Target, the anti-sigma factor antagonist from Rhodobacterales: MMQATETADGVLVLTVTAERIDAASAVHFKDGFRDATAAHGGRVVMDLAPVSFMDSSGLGAMVAALKSLGGRKLEICGLAPAVDKVFRLTRMDKVFIVHEQLDRALTQDGPEGADAA

Starting design, a 65-residue minibinder: MSKKEMFEKVMKRLGKALSRFQKALREGKPVEEPAKEAQKYIRLMKYIHYGEKPEDEEEFKKFFQ

Here is the predicted structure of the unmutated complex.
Amino acid sequence: MMQATETADGVLVLTVTAERIDAASAVHFKDGFRDATAAHGGRVVMDLAPVSFMDSSGLGAMVAALKSLGGRKLEICGLAPAVDKVFRLTRMDKVFIVHEQLDRALTQDGPEGADAA
Amino acid sequence: MSKKEMFEKVMKRLGKALSRFQKALREGKPVEEPAKEAQKYIRLMKYIHYGEKPEDEEEFKKFFQ
């Protein structure tokens, strides 16, 4: 459900490969995130560009993924318009470091260079 | 109450609020009340996760007493 790539600068990029994060996939999503990040202590950027749908289970899974980082920041990018609207209406966009797209996230010196929106 | 217990309490309440929010959105009903409830728990989660001082200390104390 995720492809993990580490950049030369040590940034872990997680590309979500599913079109939907919902009740059917939420457990697989959470497990994949935990496994991919378990040994990585640097920046984590999640690319959500393939994702066009999240329900309440998917939104909860995003928060659970953040929790698993133990106080570390989670950066995200590529929010589809419908998902972005839900994030804004629930204020989830205030909890993550949100970039418009992956290349913006990777050209900055870290989370302080991004607006938490 | 421990940080783990606080996190779990907030996650449970957030899940219910998000479910109500998504149901209202799907049915074309007003989302203001469930969105506000979700925002409350998102705010509490932010303070717990990042170790920040809550803006509304009374809200934080009430929820976790």

Every structure here was computed, and every binding outcome was inferred from those predictions rather than measured.

The first candidate added p.Gln39Lys and p.Tyr50Leu to the starting design, the initial template, and was expected to be a far weaker binder. In the template's second helix, Gln39 hydrogen-bonded to the backbone of target Leu89, and Tyr50 to that of target Val95. Losing these bonds may have mattered, but the candidate could not be placed reliably on the target, and neither mutation could be blamed alone.

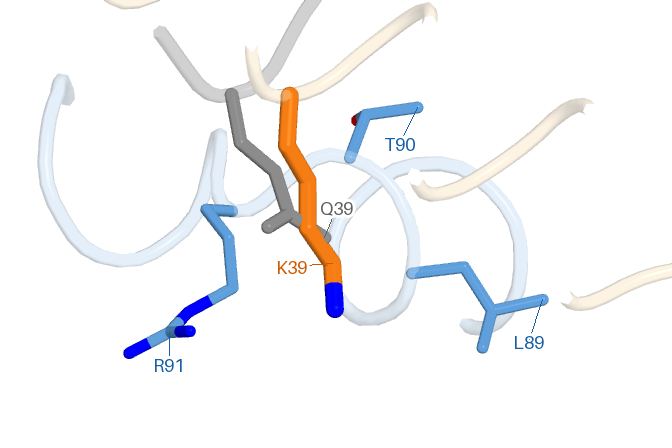
Binder p.Gln39Lys beside target Leu89, Thr90 and Arg91, with the old side chain gray, the new one orange and target residues blue. Each close-up shows one of several predicted models, with close polar atoms joined by dashes; the text counts only contacts that most of the models share.

With p.Gln39Asp alone, the modelled interface deteriorated sharply. Binder Asp39 still touched target Arg91 but lost the glutamine's hydrogen bond to Leu89 and its packing against Thr90. Aspartate is shorter and has no side-chain amide to donate a hydrogen bond, which probably made it a poor partner for this stretch of backbone.

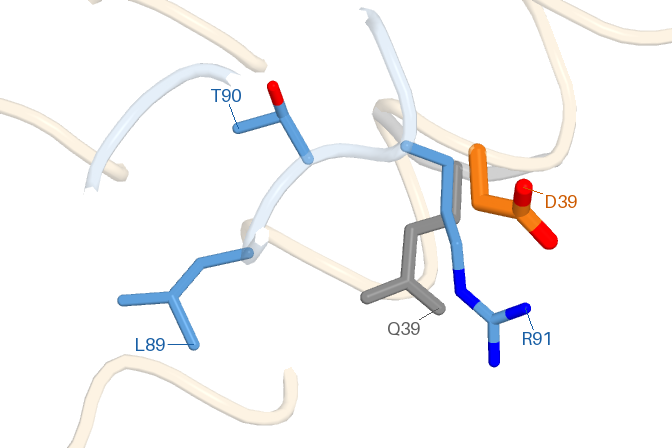
Binder p.Gln39Asp with target Leu89, Thr90 and Arg91.

Combining p.Gln22Asn and p.His49Glu gave what was expected to be a much weaker binder. Binder Gln22, in the first helix, had hydrogen-bonded to the backbone of target Met54. Binder His49, in the second, had rested against target Leu66, Gly70 and Gly71 and bonded to the backbone of Arg72. No dependable binding arrangement emerged, so the new side chains' contacts were unknown.

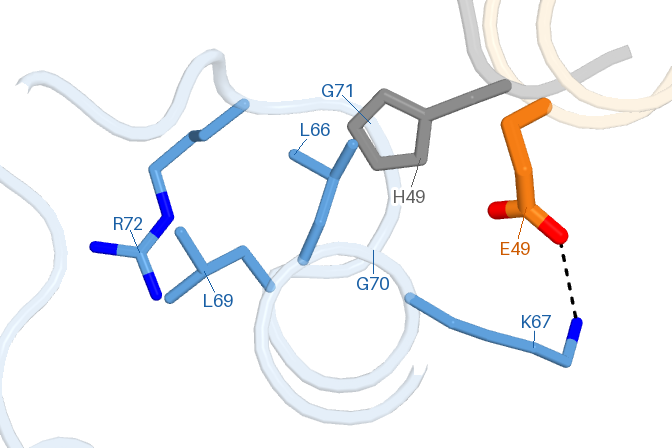
Binder p.His49Glu near target Leu66, Lys67, Gly70, Gly71 and Arg72.

The next candidate carried p.Gln39Trp and p.Ile42Trp, and its modelled interface deteriorated severely. The original binder residues sat a helical turn apart, Gln39 against target Thr90 and Arg91 and Ile42 against target Met92. Two bulky indole rings may have crowded this patch, although the predicted complex was too uncertain to show it.

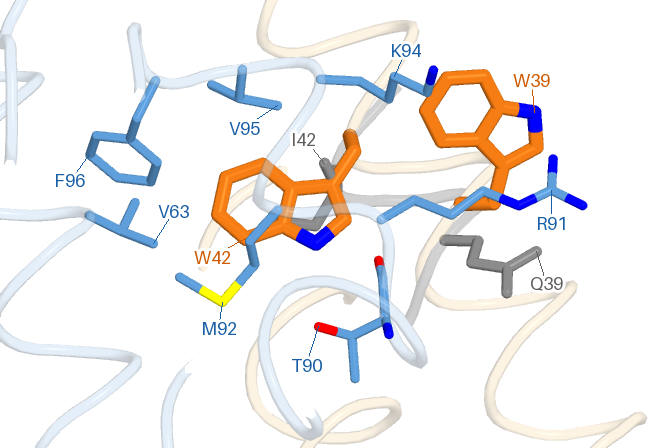
Binder p.Ile42Trp and p.Gln39Trp among target Val63, Thr90, Arg91, Met92 and Val95.

The candidate with p.Gln22Leu was expected to be a stronger binder and became the template. Binder Leu22 gave up the hydrogen bond to target Met54, kept the packing against Asp55, Ser56 and Leu59, and reached Val86 as well. A nonpolar side chain beside target Leu59 and Val86 was apparently worth more than the polar bond it replaced.

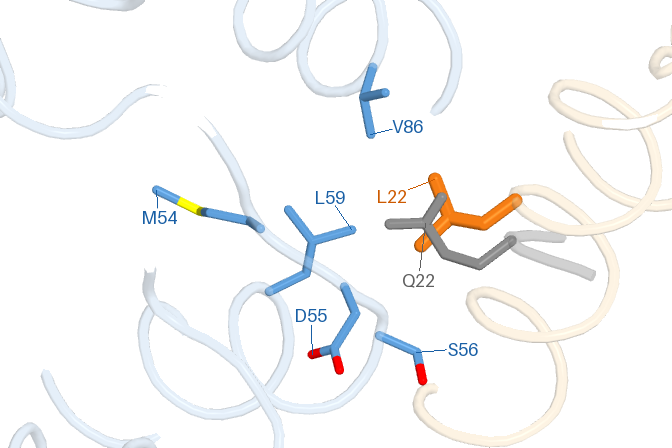
Binder p.Gln22Leu with target Met54, Asp55, Ser56, Leu59 and Val86.

When p.Leu25Glu and p.Gln39Tyr were added to that template, the modelled interface deteriorated greatly. Binder Leu25 had only grazed target Lys85 and Val86, whereas Glu25 formed a salt bridge with Lys85. Binder Tyr39, however, kept target Arg91 while losing Leu89 and Thr90, just as aspartate had. That resemblance pointed to position 39, though a cost from Glu25 could not be excluded.

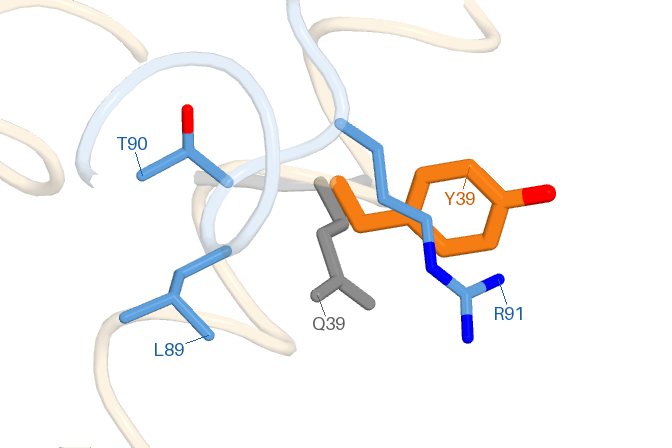
Binder p.Gln39Tyr beside target Leu89, Thr90 and Arg91.

With p.Lys4Glu and p.Met45Phe, the modelled interface improved, and both mutations entered the template. Binder Lys4, early in the first helix, had no lasting contact, while Glu4 formed a salt bridge with target Lys67. Binder Met45 had packed against target Val63, and the broader phenylalanine ring extended this to Leu66 and Lys67. Nearby, binder His49 gained a hydrogen bond to the backbone of target Gly71. Charge pairing and wider packing were both plausible contributors, but their shares could not be separated.

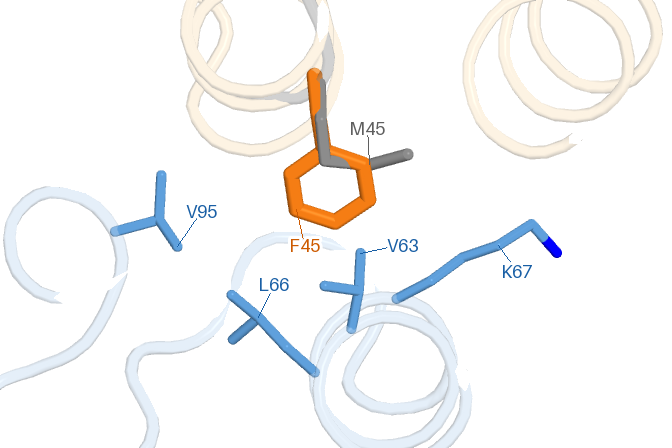
Binder p.Met45Phe with target Val63, Leu66, Lys67 and Val95.

Next came p.Tyr47Glu, which was expected to make a stronger binder and was carried forward. Neither tyrosine nor glutamate made steady contact with the target from this position in the binder's second helix, so the contacts did not explain the gain.

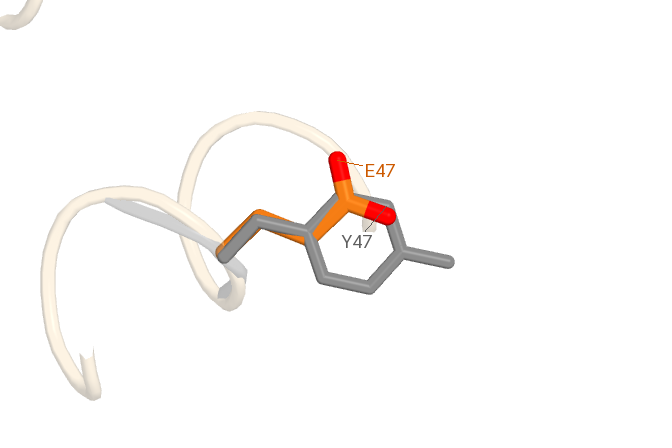
Binder p.Tyr47Glu, with no target residue near enough to be drawn.

A candidate bearing p.Gln39Tyr and p.His49Tyr was expected to be a weaker binder than the updated template. Binder Tyr49 preserved the histidine's contacts, adding packing against target Arg72 and a hydrogen bond to the backbone of Leu66. Binder Tyr39 again lost target Leu89 and Thr90, which seemed the likelier source of the decline.

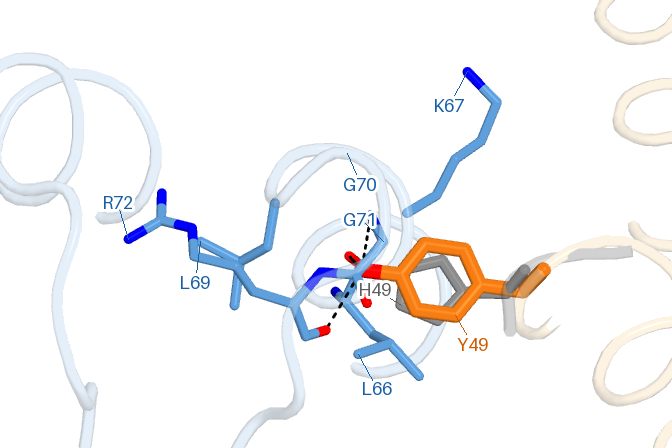
Binder p.His49Tyr near target Leu66, Lys67, Gly70, Gly71 and Arg72.

After p.Ser19Asp, the modelled interface held steady, and the template was kept. In the binder's first helix, Ser19 had only brushed target Ser56, while Asp19 hydrogen-bonded to it. The new bond may merely have repaid the cost of drawing a charged group away from water.

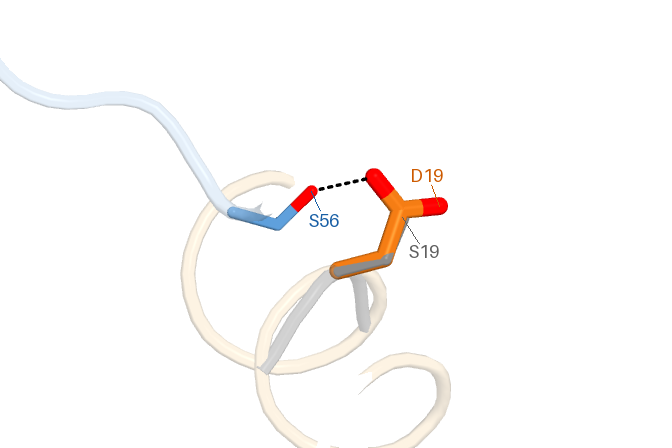
Binder p.Ser19Asp next to target Ser56.

The p.Ala38Ser candidate was expected to bind about as well as the template and was not adopted. Both alanine and serine lay against target Thr90 from the binder's second helix. The site seemed to accept either small side chain, with no evident use for the added hydroxyl.

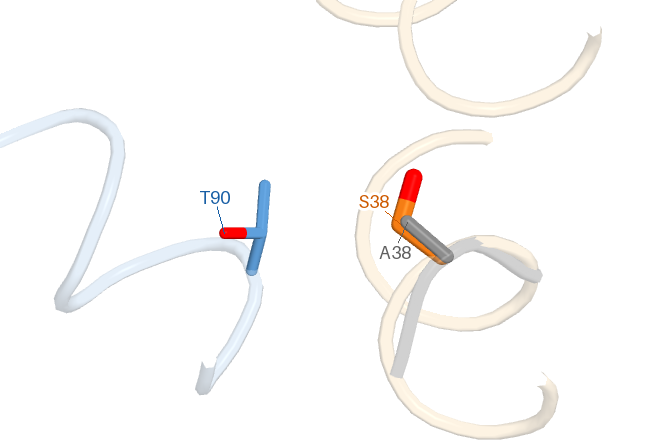
Binder p.Ala38Ser next to target Thr90.

Together, p.Phe21Val and p.His49Tyr left the modelled interface about as good as before, and neither was retained. Binder Phe21, in the first helix, had covered target Val86, Leu89 and Thr90. The smaller valine reached only Thr90, but binder Leu25 picked up target Leu89. Binder Tyr49 again bonded to the backbone of target Leu66, while binder Tyr50 lost target Lys73. The mutations could have been individually neutral or could have offset each other.

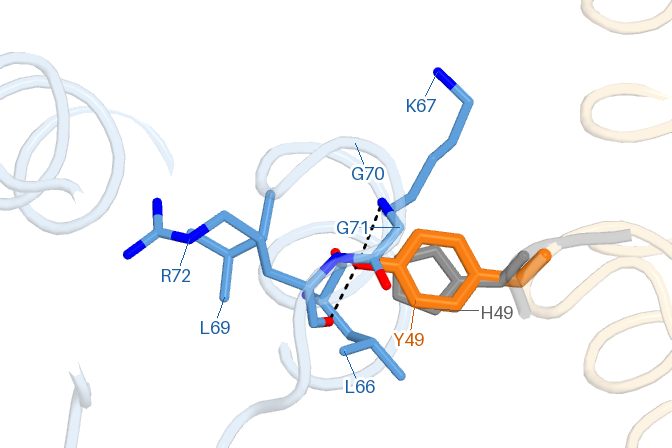
Binder p.His49Tyr with target Leu66, Lys67 and Leu69 through Arg72.

Pairing p.Ala35Trp with p.Gln39Asp made the modelled interface deteriorate steeply. Binder Ala35 had been in only marginal contact with target Leu89, whose backbone bonded to binder Gln39. The candidate had no trustworthy placement from which to read new contacts. Asp39 had been very damaging alone on an earlier template and might have sufficed here, leaving the tryptophan's effect unresolved.

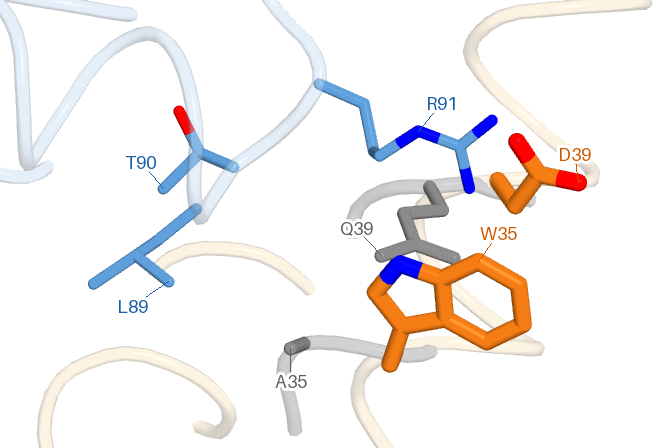
Binder p.Gln39Asp and p.Ala35Trp beside target Leu89, Thr90 and Arg91.

With p.Glu4Asp, expected binding was essentially unchanged, and the template kept glutamate. The shorter binder Asp4 lost the salt bridge to target Lys67 and made no other steady contact. This suggested that the bridge itself mattered little, and hinted that Phe45 had supplied more of the earlier joint gain. A general benefit of negative charge near target Lys67 remained possible.

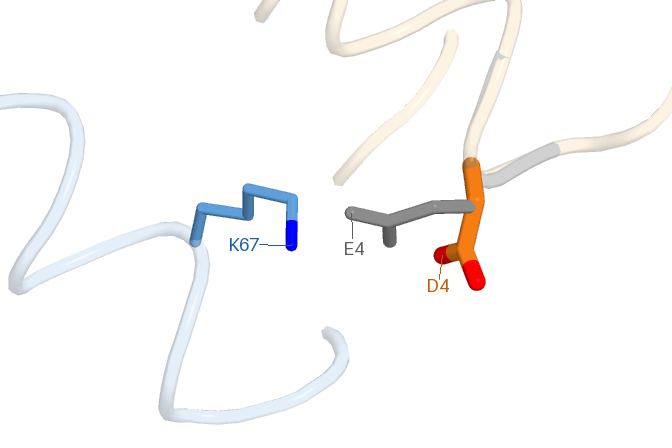
Binder p.Glu4Asp near target Lys67.

On its own, p.His49Glu was expected to yield a far weaker binder. Binder His49 had packed against target Leu66, Lys67, Gly70 and Gly71 and hydrogen-bonded to the backbone of Gly71 and Arg72, whereas glutamate merely skimmed this surface. Binder Glu4 also lost its salt bridge, and binder Tyr50 its bond to target Val95. Unlike histidine and tyrosine, glutamate offers neither a flat ring nor a side-chain hydrogen-bond donor, which probably left it ill suited to the exposed backbone of this loop.

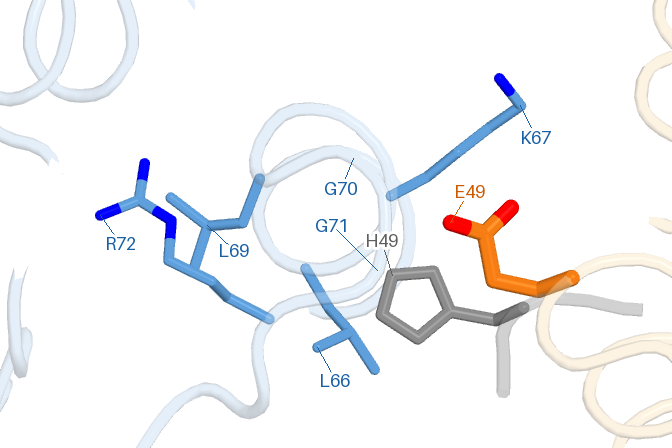
Binder p.His49Glu with target Leu66, Lys67 and Leu69 through Arg72.

For p.Lys12Arg with p.Phe21Val, the modelled interface neither improved nor deteriorated appreciably, so the template stood. Binder position 12 had no persistent target contact with either side chain. Binder Val21 again kept only target Thr90, and binder Leu25 again met target Leu89. Compensation by this neighbour may explain why both valine candidates held up.

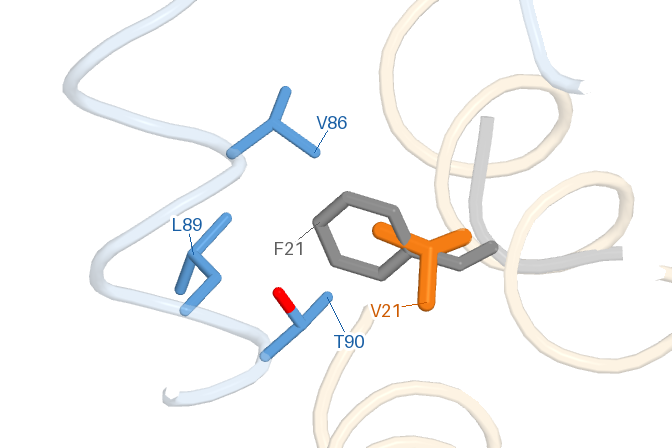
Binder p.Phe21Val with target Val86, Leu89 and Thr90.

The best design overall carried p.Lys4Glu, p.Gln22Leu, p.Met45Phe and p.Tyr47Glu. Its interface was predicted with confidence, and it was expected to be a far stronger binder than the starting design.

Final sequence: MSKEEMFEKVMKRLGKALSRFLKALREGKPVEEPAKEAQKYIRLFKEIHYGEKPEDEEEFKKFFQ

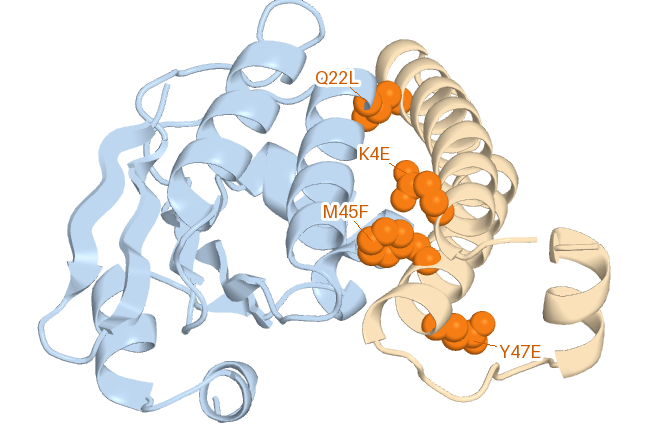
The final complex, with the target pale blue, the binder pale orange and the side chains that differ from the start as orange spheres.

Overall, the predictions favored a binder that laid nonpolar side chains over the target's helices and hydrogen-bonded to nearby backbone. Binder Met11, Leu14 and Phe45 gathered around target Val63, while binder Leu18, Phe21, Leu22 and Ile42 covered the patch formed by target Leu59, Val86, Leu89, Thr90 and Met92. Leucine was preferred to glutamine at binder position 22. Phenylalanine at 45 was favored together with an acidic residue at 4, and glutamate at 47 helped without any steady contact. Binder position 38 accepted alanine or serine, and 21 tolerated valine in the pairs tried.

The clearest predicted needs were glutamine at binder position 39, reaching the backbone of target Leu89, and a hydrogen-bonding ring at 49, histidine or apparently tyrosine, against the target loop from Gly70 to Arg72. The substitutions most clearly to avoid were aspartate at 39 and glutamate at 49, and every candidate that replaced binder Gln39 fared worse, even when it gained a salt bridge or hydrogen bond elsewhere.